Side-chain replacements in a nanobody against a YlbF family regulator

Target, a YlbF family regulator from Methanothermobacter: MVIDPRFYKEQVEELGIEGIEIDPSSEEEALRILREVEDAIRNLKRIRYNLHMDMRLIRREYLEKMRDPDIRGDVKRRRALMDERDNLLGPYEGVDRIIDTLLEQLEEASIFLREYAGLEIASTEEW

Starting nanobody (VHH): EVQLVESGGGLVQPGGSLTLSCAASGSISSSDVMAWYRQAPGKKRELVAIIIGGLVLKYMDSVKGRFTISRDNAKNSVYLQMNSLRAEDTAVYYCAAREASRKSFPYWGQGTLVTVSS

This is the structural model for those sequences.
Amino acid sequence: MVIDPRFYKEQVEELGIEGIEIDPSSEEEALRILREVEDAIRNLKRIRYNLHMDMRLIRREYLEKMRDPDIRGDVKRRRALMDERDNLLGPYEGVDRIIDTLLEQLEEASIFLREYAGLEIASTEEW
Amino acid sequence: EVQLVESGGGLVQPGGSLTLSCAASGSISSSDVMAWYRQAPGKKRELVAIIIGGLVLKYMDSVKGRFTISRDNAKNSVYLQMNSLRAEDTAVYYCAAREASRKSFPYWGQGTLVTVSS
Repeated sequence: MVIDPRFYKEQVEELGIEGIEIDPSSEEEALRILREVEDAIRNLKRIRYNLHMDMRLIRREYLEKMRDPDIRGDVKRRRALMDERDNLLGPYEGVDRIIDTLLEQLEEASIFLREYAGLEIASTEEW
Repeated sequence: EVQLVESGGGLVQPGGSLTLSCAASGSISSSDVMAWYRQAPGKKRELVAIIIGGLVLKYMDSVKGRFTISRDNAKNSVYLQMNSLRAEDTAVYYCAAREASRKSFPYWGQGTLVTVSS
């Protein structure tokens, strides 16, 4: 049903974000690199969406387990299920944090590239 | 609060190499921007290299191909490998840090002197 969180981590690593060389030498090069950065952002958001969907499935599954009358009235069993859920979610949350960190870094890189290429000025009225 | 401590400066001959280190302490994340600046006597402080996480954003034109900025997030450290040093690289080198999305650097080290001379 859900995908192993190590597979999501692998997908993130396969994007090769650490290998992106920003350092533009011209406005033309900055625009080219900006497209690479925007592609990476788009791919990270796609991976995050799928990751979040799996996390929602896990949470729903455990919510349903806790509706069992034998569990609902038993504090120890409810706590055990919540711990099991949290242990299962932990690795997904780890990948989610990695994705959020990379998105922040890539967003800063995109801002730098837009300023270098003069696009920030182009976002305002010319007159 | 963030504190930055540079090390690795010294006297070196033209053509030589030197590695600068900057150790960060306090609450710094891999999303924070780190940079090396330098200031030679009588000149304005200038950006040498700038990095966020593992992404090198820019090198100063005159140092491209000679200097390499890198970062070890596990050690909260940033490095500047300086190769093929020239007399004009003589300056006090400063490490700086800022949060992502900010424009200015609030955190600076005290600097380390690099002298390139015969």

The site centres on a target helix carrying acidic E104, E107 and E108, polar Q105, and nonpolar L102, L106, A109 and F112. Nearby lie target I17 and a loop containing I20, I22 and D23. Numbering is sequential along each chain and follows no antibody scheme.

Every structure and binding effect described here comes from computational prediction, with no laboratory measurement behind it. Each design makes replacements in the current lead, the best nanobody so far, and is compared with it.

What does L57S/R98H do to the starting nanobody?

Result: It is predicted to bind far more weakly, so the start remains the current lead. Binder L57, in CDR2, rests against target I22, A109 and F112, while binder R98, in CDR3, forms a salt bridge with target E108. The design has no reliable pose, and the loss could reflect less nonpolar surface, the missing charge or both.

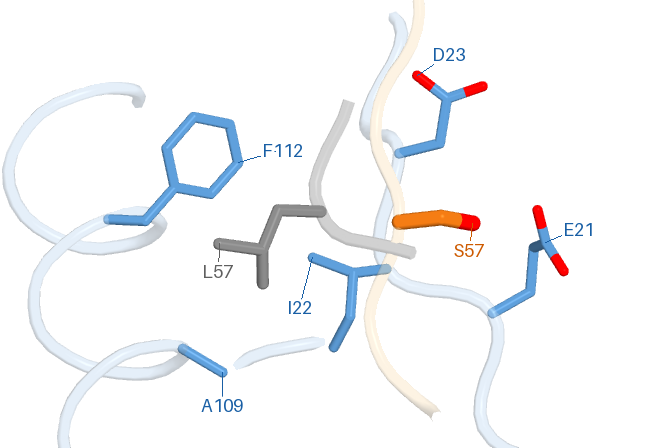
L57S on the lead's pose near target I22, A109 and F112, with the old side chain gray, the new one orange and target residues blue. Dashes in these pictures mark polar contacts in a single prediction; the text goes by what most predictions agree on, which may be fewer bonds.

How does K103R, in CDR3, fare?

Result: Predicted binding is about the same, and the replacement is not kept. The lysine has no steady partner, whereas arginine makes a salt bridge with target E115 and touches target W127. These added contacts bring no evident benefit.

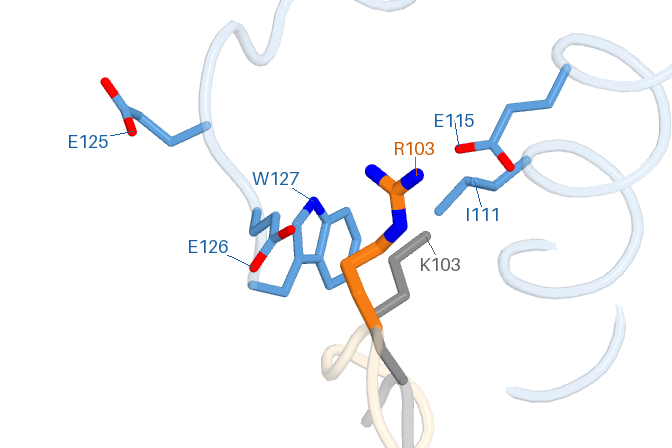
K103R with target I111, E115 and W127.

What happens with L55D/Y59F?

Result: The pair brings a large predicted loss. In the current lead, L55 lies against target I17 and Q105, and the backbone of binder Y59 hydrogen-bonds to target D23. The design cannot be placed with confidence. Phenylalanine retains that backbone, so a charge beside nonpolar I17 is the likelier cause, though neither replacement is tested alone.

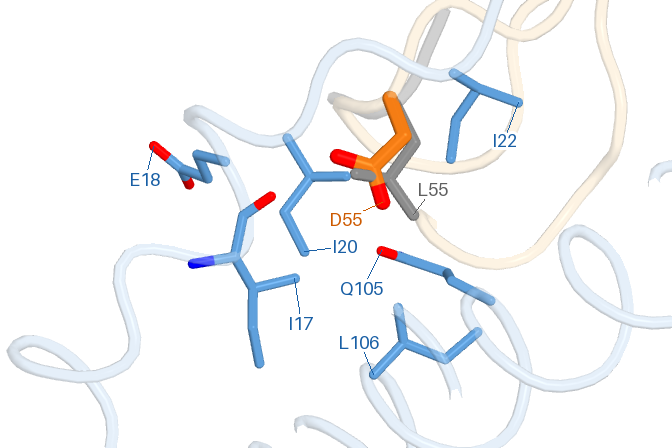
L55D on the lead's pose among target I17, I20, I22 and Q105.

What about L55W/S101L?

Result: This design is predicted to bind more tightly and becomes the current lead. Binder W55 keeps target I17 and Q105, reaches target I22, L106 and A109, and hydrogen-bonds to the backbone of target I20. A broad ring with an NH donor plausibly suits this mostly nonpolar patch. Binder L101 retains the serine's backbone hydrogen bond to target E108 and adds contact with target E107.

The pose shifts, bringing binder I50 against target F112. Binder L57 leaves target I22, and binder L57 and Y59 lose their backbone bonds to target D23. Neither replacement can be credited separately.

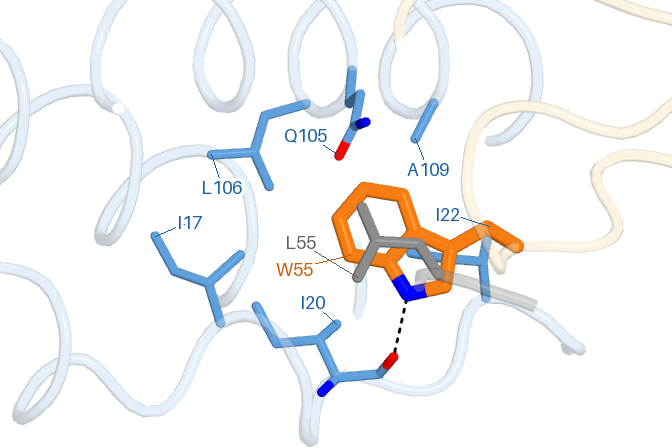
L55W with target I17, I20, I22, Q105, L106 and A109.

How does L101W compare?

Result: Predicted binding is far weaker, and leucine stays. Binder L101 sits against target E107 and E108, but no dependable pose emerges with tryptophan. The ring may be too bulky for this spot on the helix.

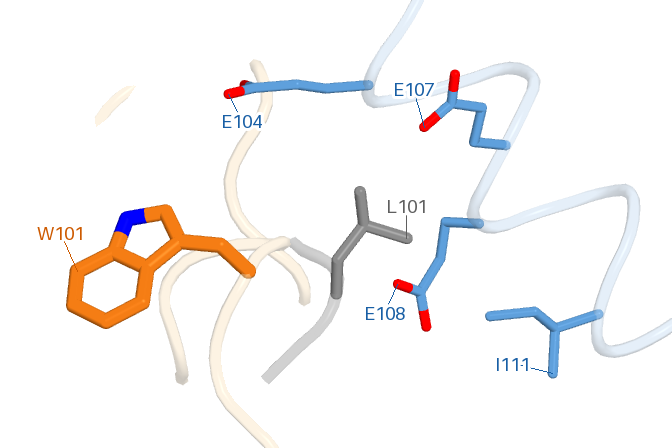
L101W on the lead's pose beside target E107, E108 and I111.

What does S31R do in CDR1?

Result: It gives a predicted loss and is set aside. Binder S31 hydrogen-bonds to target E104, while arginine forms a salt bridge there and a hydrogen bond to target T101. The pose shifts, restoring contacts with target I22 and D23 but parting binder W55 from target A109. The contacts alone do not explain the loss, though accommodating a long side chain may carry a cost.

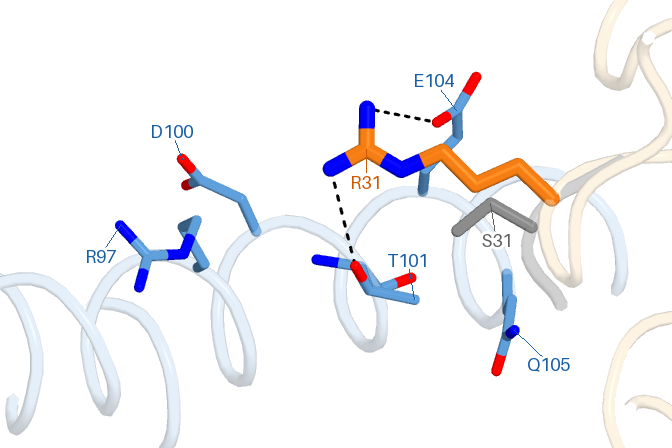
S31R with target T101, E104 and Q105.

What follows from L57M?

Result: The design is predicted to bind much more weakly. In the current lead, L57 touches target A109 and F112, and with methionine the placement becomes uncertain. Both residues are nonpolar, which suggests that leucine's branched shape matters too.

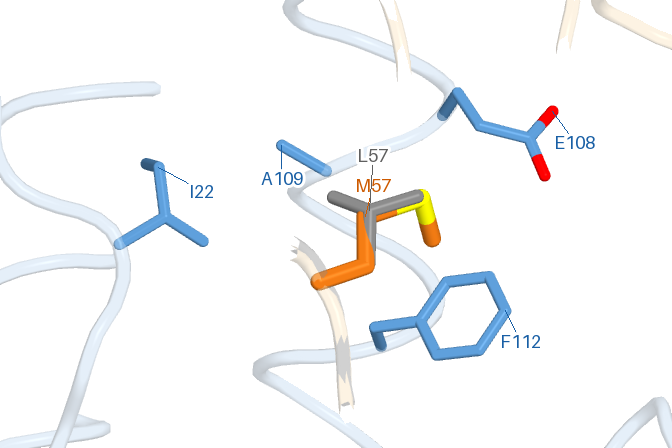
L57M on the lead's pose near target I22, A109 and F112.

How does A100H fare?

Result: A predicted gain makes this the current lead. Alanine only grazes target E104 and E108, whereas histidine lies against both, reaches target E107 and hydrogen-bonds to E108. A polar ring probably fills this space while offering the acidic surface a donor.

As the pose shifts, binder W55 trades target A109 for L102, and binder L57 regains target I22 and its backbone bond with target D23. Binder I50 leaves target F112, and binder L101 keeps its hydrogen bond to target E108 but no longer nestles against it.

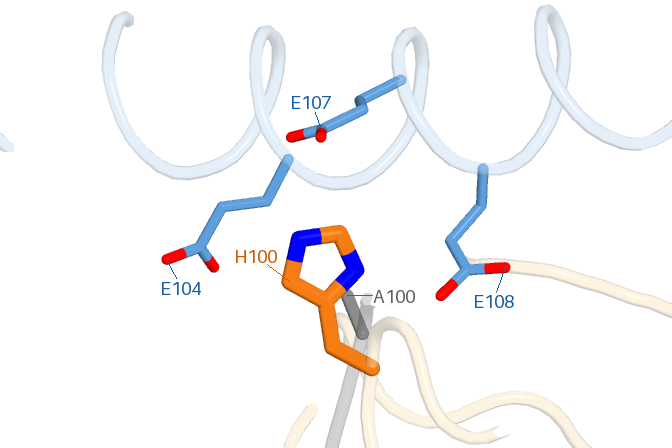
A100H with target E104, E107 and E108.

What is the effect of S31M?

Result: The predicted loss is large. Methionine lacks the hydroxyl through which serine bonds to target E104, and the design has no trustworthy pose. Together with the arginine result, this suggests that binder position 31 prefers a small polar residue.

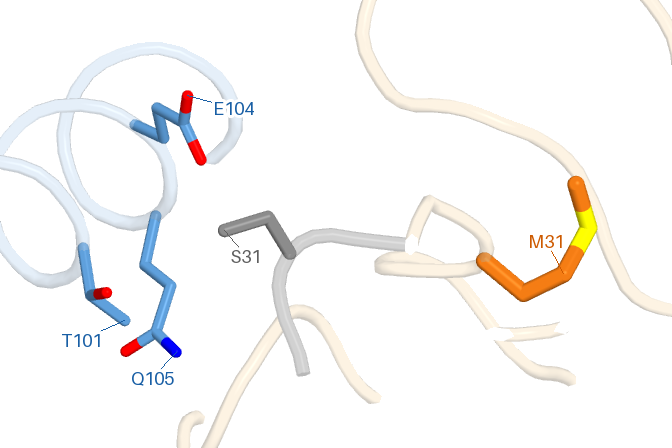
S31M on the lead's pose near target T101, E104 and Q105.

What does I52V do in CDR2?

Result: The nanobody is predicted to bind more tightly, and valine joins the current lead. It touches target Q105 and E108 just as isoleucine does, while binder Y59 gains contact with target D23. The smaller side chain may let CDR2 settle closer, but the contacts offer little explanation.

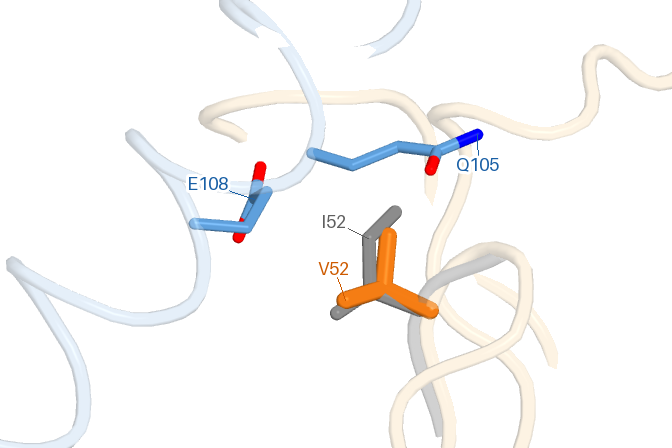
I52V with target Q105 and E108.

How does V56Y/K103V compare?

Result: Much weaker binding is predicted. In the current lead, V56 only brushes target I22 and D23, and binder K103 now rests on target W127. Without a reliable pose for the design, crowding by tyrosine cannot be told apart from the loss of lysine's reach or charge.

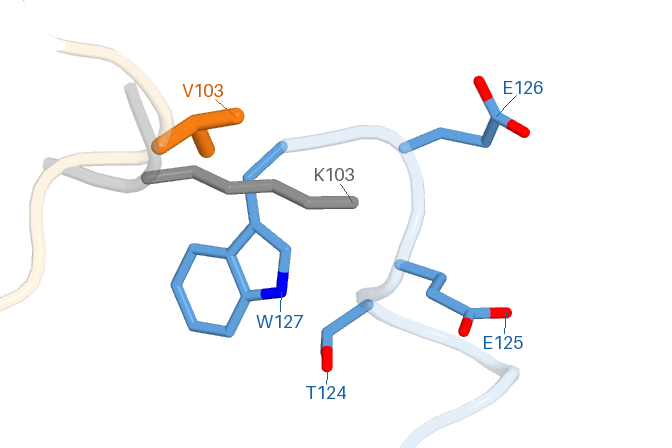
K103V on the lead's pose near target E125, E126 and W127.

What happens with H100V/L101S?

Result: This pair is predicted to bind far more weakly. Binder V100 touches only target E108, without the histidine's hydrogen bond, and binder S101 keeps its backbone bond to E108 but loses target E107. Elsewhere, binder S30 and K58 give up hydrogen bonds to target Q105 and P24, and binder Y59 has less contact with target D23. Thinner coverage of the acidic helix probably contributes, with each replacement's share unknown.

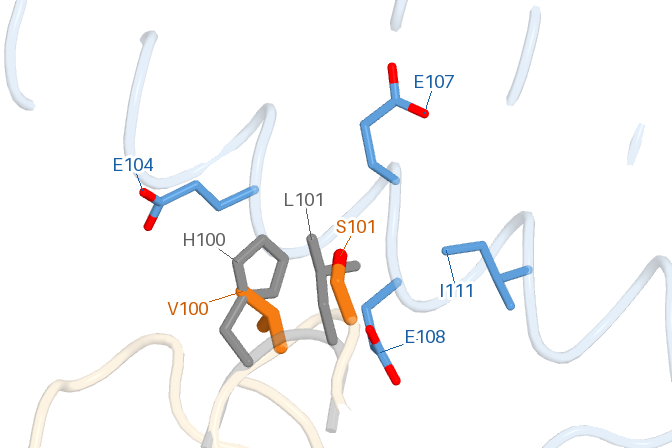
H100V/L101S with target E104, E107, E108 and I111.

What about R98Y?

Result: It causes a large predicted loss. Neutral tyrosine cannot reproduce the arginine's salt bridge with target E108, and the design's placement is uncertain. This points to a need for the charge pair.

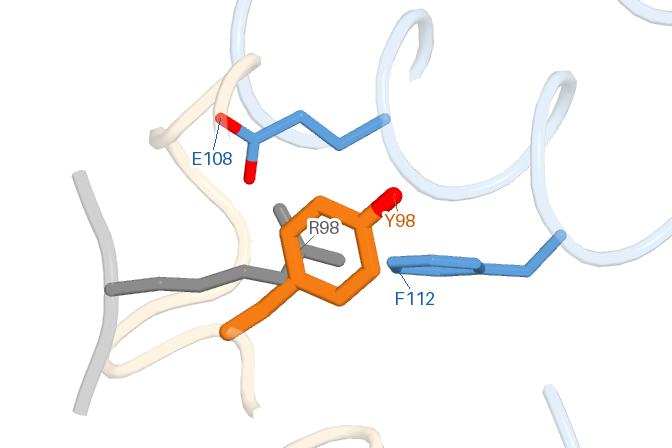
R98Y with target E108 and F112.

How do the replacements in S31R/R98Y behave together?

Result: Predicted binding is far weaker than for the current lead. The design replaces the serine bonded to target E104 and the arginine paired with target E108, and yields no dependable pose. R98Y alone is enough for a large loss, and an arginine in CDR1 apparently cannot compensate.

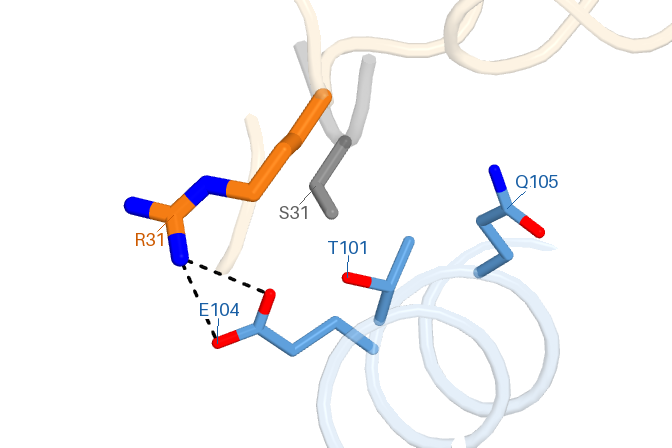
S31R with target T101, E104 and Q105.

What does R98H do on its own?

Result: The design is predicted to bind much more weakly. The salt bridge with target E108 disappears, and histidine finds no steady partner. In the shifted pose, binder V52, W55 and Y59 lose contacts with target E108, I17 and D23, respectively. Shorter and mostly uncharged, histidine seems unable to anchor the nanobody as arginine does.

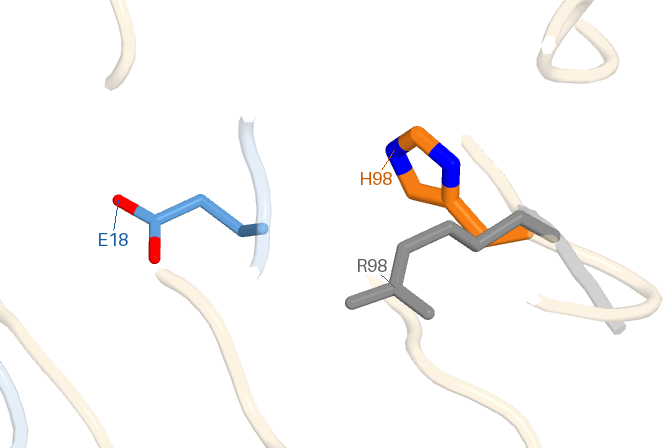
R98H near target E18, with the earlier binder laid onto the new pose.

What follows from H100P/K103R?

Result: A large loss is predicted. Binder P100 merely skims target E108, giving up the histidine's broad contact and hydrogen bond, and binder L101 loses target E107. Binder R103 has no steady contact where lysine touches target W127. Since K103R makes little difference in the starting nanobody, proline is the likelier cause.

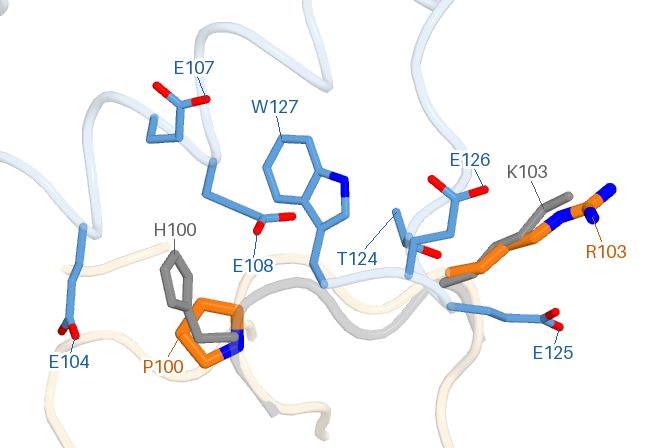
H100P/K103R with target E104, E107, E108 and W127.

How does K58H/R98N fare?

Result: It is predicted to bind far more weakly. In the current lead, K58 forms a salt bridge with target D23, bonds to the backbone of target P24 and lies along target F112 and Y116, while binder R98 pairs with target E108. The design cannot be placed reliably. Removing both positive charges plausibly hurts, though their effects are not separated.

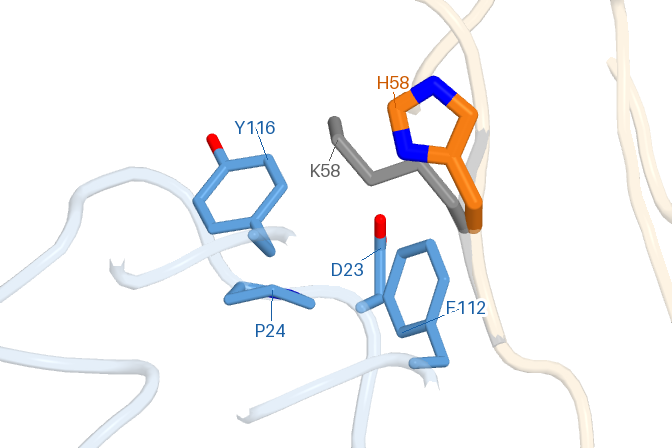
K58H on the lead's pose near target D23, P24, F112 and Y116.

The best design overall carries I52V/L55W/A100H/S101L. Its interface is modelled with confidence, and it is predicted to bind far more tightly than the start.

Its sequence: EVQLVESGGGLVQPGGSLTLSCAASGSISSSDVMAWYRQAPGKKRELVAIIVGGWVLKYMDSVKGRFTISRDNAKNSVYLQMNSLRAEDTAVYYCAAREHLRKSFPYWGQGTLVTVSS

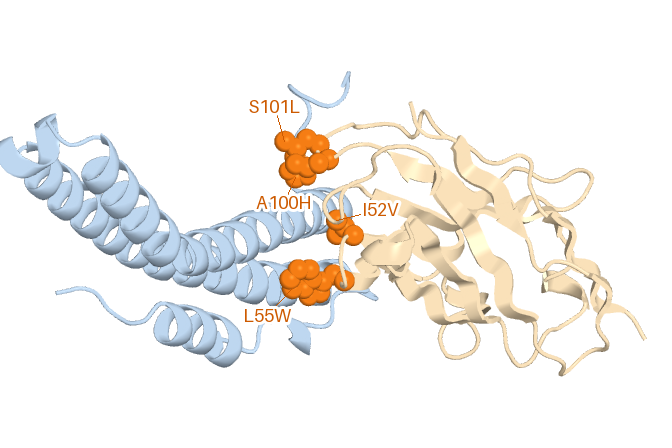
The whole final complex, with the target pale blue, the binder pale orange and side chains that differ from the start as orange spheres.

What does this target want from a binder?

Along the target's acidic helix, the predictions favor a long, positive arginine at binder position 98, a hydrogen-bonding histidine at 100 and a small polar serine at 31, with compact valine at 52. Against the target's nonpolar surface, they favor branched leucine at binder position 57 and broad tryptophan at 55, whose gain is seen only together with leucine at 101. In the best model, binder K58 and framework K64 also pair with target D23.

The predictions argue against removing the charge at binder position 98, lengthening 31, putting methionine at 57 or enlarging 101 to tryptophan. Aspartate at 55 and valine or proline at 100 also look unfavorable, though only paired replacements support this. An added salt bridge is no guarantee of improvement, since arginine forms one at both 31 and 103 without a predicted gain.